# Tuning an antibody Fv against a Hyphomicrobiales cAMP-dependent protein kinase

The target is a cAMP-dependent protein kinase from Hyphomicrobiales, possibly just one domain of it: MSIDSELTLLKRLGFFRCLPEEQLRLVVFGAERLTLREGRELFRENQPADSAFVLLGGQIDLYRQFGEEMRNVRALQTGEMIGELALVSKTKRPVSAVAVETSTVLRISRGVFRRILAEYPESARQIRHYLGKDLRALAQKLDAAIH

The starting antibody Fv is: VH: QVQLQQSGPGLVKPSGTLSLTCAVSGAKFSRYYYYSWVRQSPGRGLEWIGGINARGSADYSPSLKSRVTMSVDQPKNQFSLHLTSVTAADTAVYYCARGGSYFDYWGQGTLVTVSS VL: DIQLTQSPSSLSVSVGDRVTITCRASQAIDYYLAWYQQKPGKAPKLLLYAVSSLQSGVPSRFSGSGSGTDFTLTISSLQPEDFATYYCQHDNDDTFFGGGTKVEIK

Binder residues carry H: or L: for the heavy or light chain, and target residues have no prefix. Numbering is sequential along each chain. Structures and changes in binding alike come from computation, not from experiments.

The site spans several strands and their adjoining loops. In the starting complex, H:Tyr32 of CDR-H1 lies on a largely hydrophobic patch formed by Tyr63, Met70, Val98 and Val100. In CDR-L1, L:Tyr31 and L:Tyr32 rest against Leu34 and hydrogen-bond to the backbone of Leu42 and Glu41, respectively. A highly charged target loop supplies salt bridges: Arg37 and Arg40 to L:Asp91, Arg40 to L:Asp30, Glu38 to H:Arg55, and Arg44 to H:Asp104.

Each candidate is built on the best design so far, the incumbent, and compared with it.

## 1. H:Y32F

H:Y32F, in CDR-H1, leaves predicted affinity about the same, so the starting design remains the incumbent. Losing the hydroxyl costs the hydrogen bonds to Asp61 and Asn72, but the ring still sits against Tyr63, Met70 and Val98. Next door, H:Arg31 picks up a salt bridge to Asp61 and a hydrogen bond to Asn72. The hydroxyl seems dispensable, perhaps because this neighbour can satisfy its partners.

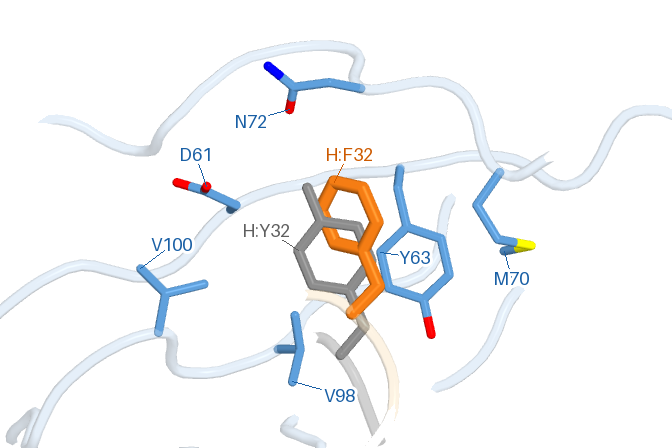
H:Y32F, with the old side chain in gray, the new one in orange, and target residues including Asp61, Tyr63, Met70 and Asn72 in blue. Throughout, dashed lines are the polar contacts of just the one model drawn; the text goes by what most predictions agree on, which may be fewer bonds.

## 2. L:Y32E

L:Y32E, in CDR-L1, makes a far poorer predicted binder and is dropped. The tyrosine lies across Leu34, Leu36, Arg40 and Glu41 and hydrogen-bonds to the Glu41 backbone. The glutamate variant cannot be placed reliably, so its contacts are unknown. Plausibly, a carboxylate is a bad substitute for a ring that covers leucines beside an acidic residue.

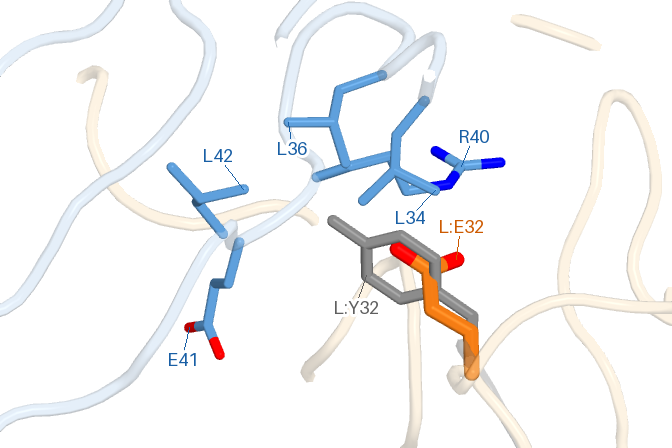
L:Y32E beside Leu34, Leu36, Arg40 and Glu41.

## 3. H:S101V

H:S101V, in CDR-H3, is predicted to diminish binding, and the serine stays. Serine only grazes Arg40 and Glu41, whereas valine presses against Arg40. Although L:Tyr31 gains contact with Phe53, the light chain loses polar links to the charged loop: L:Asp30 to Arg40, L:Tyr32 to Glu41, and L:Asn92 to Arg37. The branched side chain may nudge that loop away from its partners.

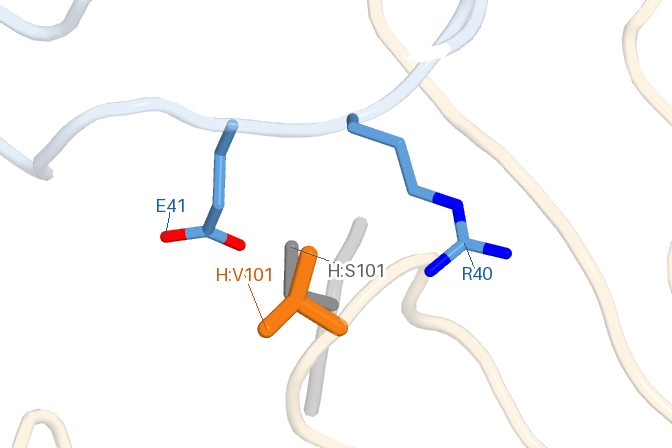
H:S101V next to Arg40 and Glu41.

## 4. L:Y32D

Predicted affinity is lower with L:Y32D, which is set aside. Aspartate makes no lasting contact with the target, giving up the tyrosine's packing and its bond to the Glu41 backbone. L:Tyr31 also comes off Leu34, and new heavy-chain contacts apparently do not compensate. Both acids fare badly here, though they cannot separate the cost of losing the ring from that of adding charge.

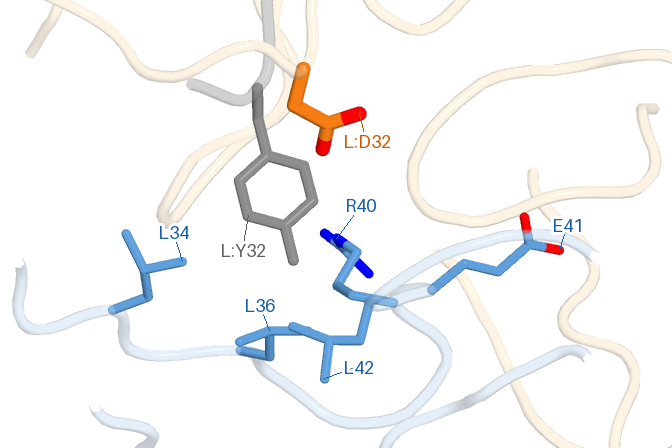
L:Y32D with Leu34, Leu36, Arg40 and Glu41.

## 5. H:S30L

H:S30L, in CDR-H1, has little effect on predicted binding and is not kept. Leucine turns a glancing contact with Met70 into real packing, a natural pairing of hydrophobic side chains. Elsewhere, H:Asp59 gains a salt bridge to Arg37 while light-chain contacts with Arg40 fall away. The gains and losses may simply cancel.

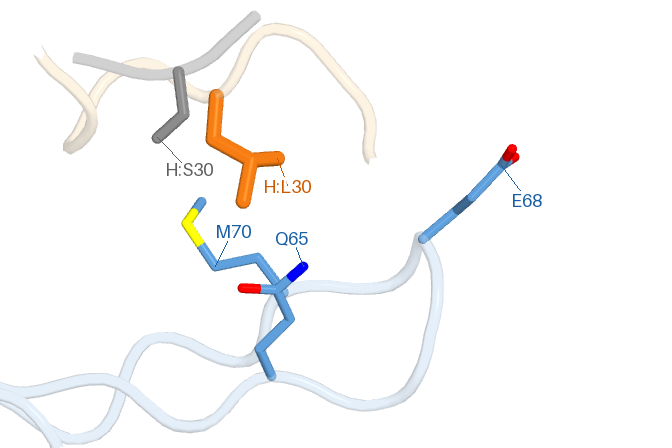
H:S30L near Gln65, Glu68 and Met70.

## 6. L:D91Y

With L:D91Y in CDR-L3, predicted affinity is essentially unchanged, and the incumbent stands. Aspartate forms salt bridges with Arg37 and Arg40, while tyrosine hardly reaches Arg40. That looks costly, but exposed ion pairs often contribute little once desolvation is paid for. New CDR-H1 contacts, including H:Arg31 with Asp61, may also offset the loss.

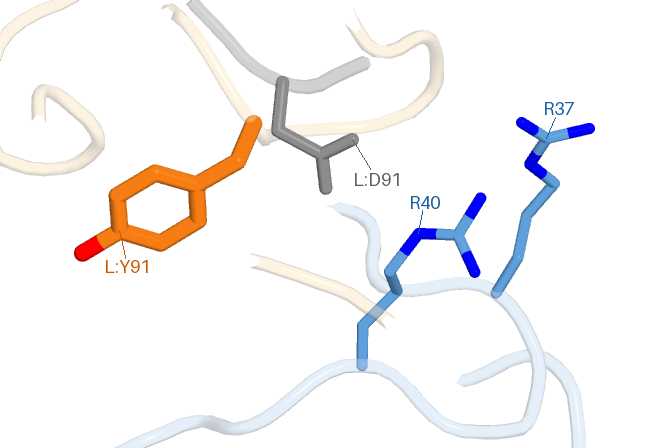
L:D91Y alongside Arg37 and Arg40.

## 7. L:N92D

L:N92D, in CDR-L3, is predicted to boost binding, and this candidate becomes the incumbent. The residue keeps its backbone hydrogen bond to Arg37 and adds one to Arg40. H:Asp59 now pairs with Arg37, H:Tyr33 bonds to Gln65 and L:Tyr31 meets Phe53, although L:Asp30 loses Arg40. The new carboxylate forms no salt bridge itself, so it may help through general attraction to the nearby arginines.

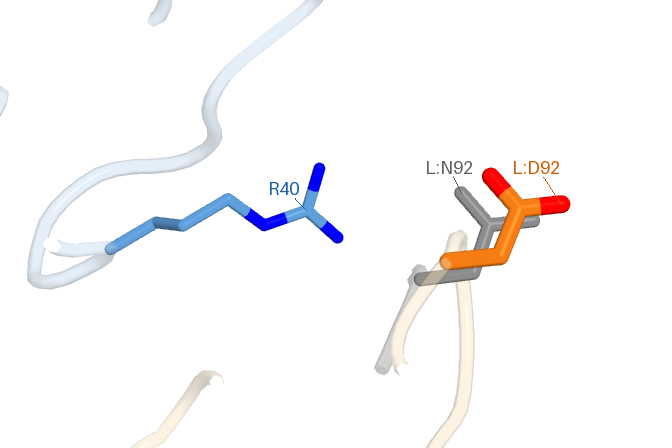
L:N92D beside Arg40.

## 8. H:S101T

The H:S101T candidate is a poorer predicted binder than the new incumbent and is discarded. Threonine makes a hydrogen bond to the Glu41 backbone that serine lacks, while L:Tyr31 loses Phe53. These contacts do not clearly explain the drop. Since valine also does worse, branching at the beta carbon may be unwelcome so close to the target loop.

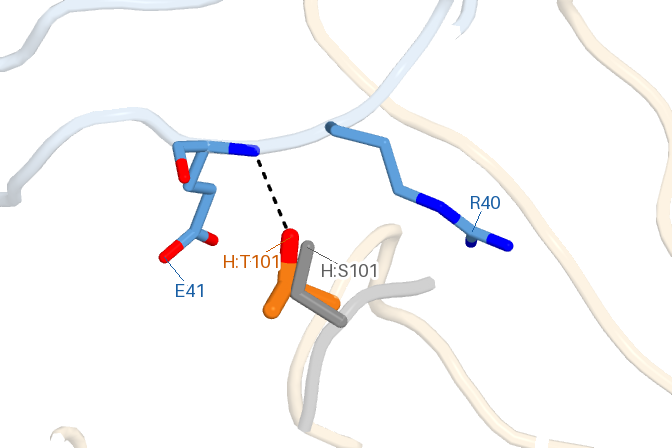
H:S101T with Arg40 and Glu41.

## 9. H:Y32V

H:Y32V lowers predicted affinity, so the tyrosine is retained. Valine still touches Tyr63 and Val98 but no longer reaches Asp61, Met70, Asn72 or Val100, and H:Tyr33 loses its bond to Gln65. Given that phenylalanine is tolerated, this patch appears to need the reach and flat face of a ring as well as hydrophobicity.

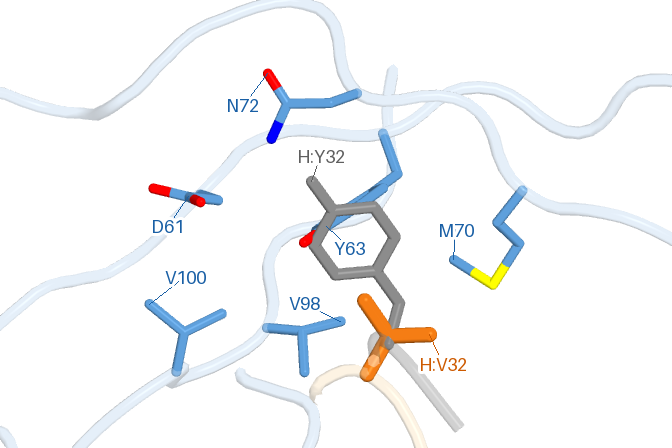
H:Y32V among Tyr63, Met70, Val98 and Val100.

## 10. L:D30A

L:D30A, in CDR-L1, gives a better predicted binder and joins L:N92D in the incumbent. By now L:Asp30 has no salt bridge to Arg40, and it lies against Leu34 and the like-charged Glu32. Alanine keeps the contact with Glu32 without the charge, and L:Thr95 gains a hydrogen bond to Arg37. Relief of repulsion is the likeliest explanation.

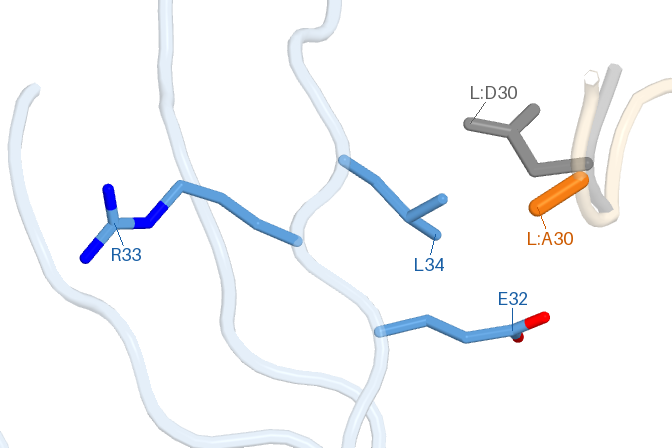
L:D30A next to Glu32, Arg33 and Leu34.

## 11. H:Y32N/H:S57E

Together, H:Y32N/H:S57E are predicted to diminish binding sharply, and neither is kept. Asparagine, like valine, retains only Tyr63 and Val98 from the tyrosine's footprint. In CDR-H2, a serine that hydrogen-bonds to Glu38 becomes a glutamate, putting negative charges side by side. H:Lys28 also loses its backbone bond to Glu68, and H:Tyr33 leaves Met70. Either mutation could do harm, and their shares cannot be separated.

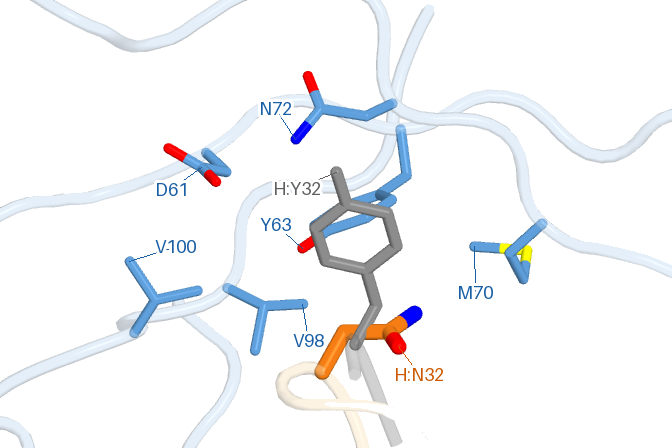
H:Y32N with Asp61, Tyr63, Met70, Asn72 and Val98.

## 12. L:D91V

Predicted binding holds about level with L:D91V, leaving the incumbent in place. Valine trades the salt bridges to Arg37 and Arg40 for packing against Arg40. H:Ser101 and L:Asp92 gain hydrogen bonds to the charged loop, while H:Tyr34 and H:Ser57 lose contacts with it. As the tyrosine variant also suggests, the charge at L:91 seems less important than its salt bridges imply.

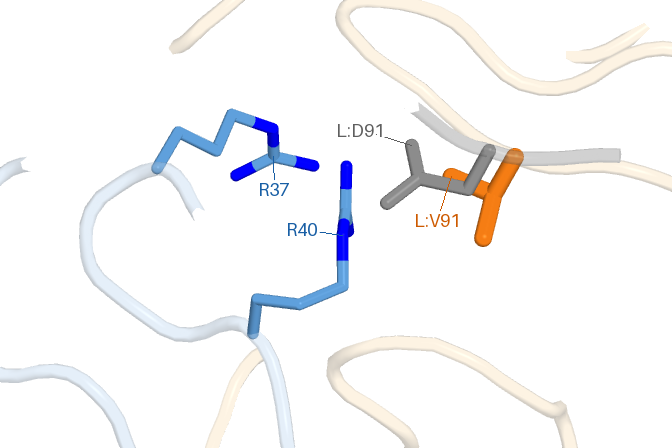
L:D91V near Arg37 and Arg40.

## 13. H:Y33L/H:S101A

Predicted affinity is higher with H:Y33L/H:S101A, and both mutations enter the incumbent. In CDR-H1, leucine gives up the tyrosine's hydrogen bond to Gln65 but stays against Met70, a suitable nonpolar partner. In CDR-H3, alanine settles onto Arg40, which serine only brushes. Around it, H:Tyr34 exchanges Arg40 for Glu38, L:Asp91 packs against Arg40, and H:Asp59 loses its salt bridge to that arginine. Alanine may fit where the branched valine and threonine crowd, but neither mutation is tested alone, so the credit belongs to the pair.

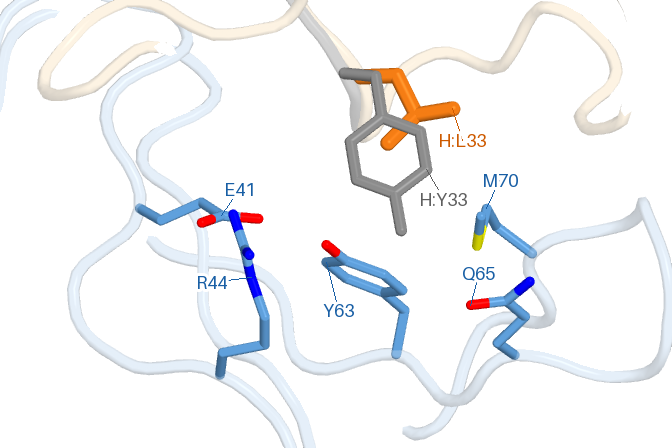
H:Y33L with Tyr63, Gln65 and Met70.

## 14. H:S30I/H:G100L

H:S30I/H:G100L yields a much poorer predicted binder and is rejected. Isoleucine adds Tyr63 to the serine's contact with Met70, and in CDR-H3 leucine pushes against Gly39 and Arg40, which glycine scarcely meets. The Fv shifts on the target, making some new contacts but breaking the salt bridges from H:Lys28 to Glu69 and from H:Arg31 to Asp61. Bulk at H:100 is a reasonable suspect, since leucine is tolerated at H:30, but isoleucine has a different shape and could also contribute.

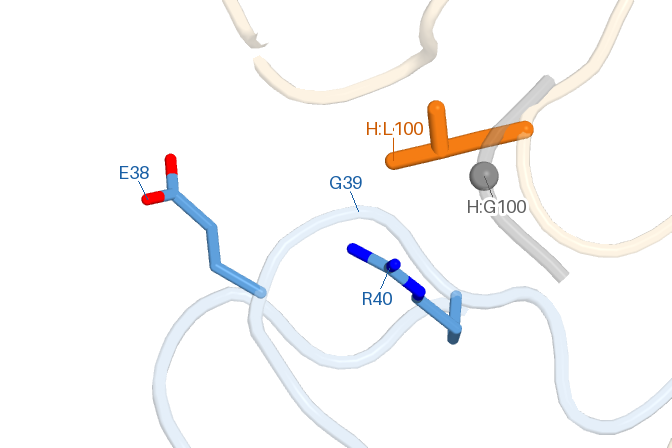
H:G100L beside Glu38, Gly39 and Arg40.

## The final design

The best design is candidate 13, which carries H:Y33L/H:S101A/L:D30A/L:N92D. It is a far better predicted binder than the start, and its interface is modelled with confidence.

Its sequence is: VH: QVQLQQSGPGLVKPSGTLSLTCAVSGAKFSRYLYYSWVRQSPGRGLEWIGGINARGSADYSPSLKSRVTMSVDQPKNQFSLHLTSVTAADTAVYYCARGGAYFDYWGQGTLVTVSS VL: DIQLTQSPSSLSVSVGDRVTITCRASQAIAYYLAWYQQKPGKAPKLLLYAVSSLQSGVPSRFSGSGSGTDFTLTISSLQPEDFATYYCQHDDDDTFFGGGTKVEIK

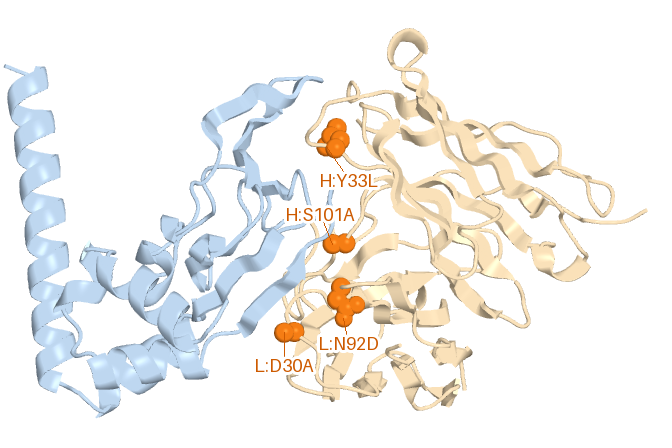
The final complex, with the target in pale blue, the binder in pale orange, and side chains that differ from the start as orange spheres.

## What this target wants from a binder

The predictions favor an aromatic anchor on each chain. At H:32, tyrosine or phenylalanine covers Tyr63, Met70 and Val98. At L:32, tyrosine lies against Leu36 and bonds to the Glu41 backbone. L:Tyr31 extends that contact over Leu34, Leu42 and Phe53, while H:Arg55, H:Asp59 and H:Asp104 pair with Glu38, Arg37 and Arg44, although no candidate tests these supporting residues.

The preferred charge depends on the immediate neighbours: aspartate at L:92 near Arg37 and Arg40, but neutral alanine at L:30 beside Glu32. L:91 tolerates uncharged replacements. Leucine at H:33 and alanine at H:101 are favored as a pair, with CDR-H3 staying small where it meets Arg40.

The predictions argue against acids at L:32, short side chains at H:32 and beta-branched residues at H:101. Less certainly, because the evidence comes from paired mutations, they also argue against an acid at H:57 facing Glu38 and a bulky replacement for H:Gly100.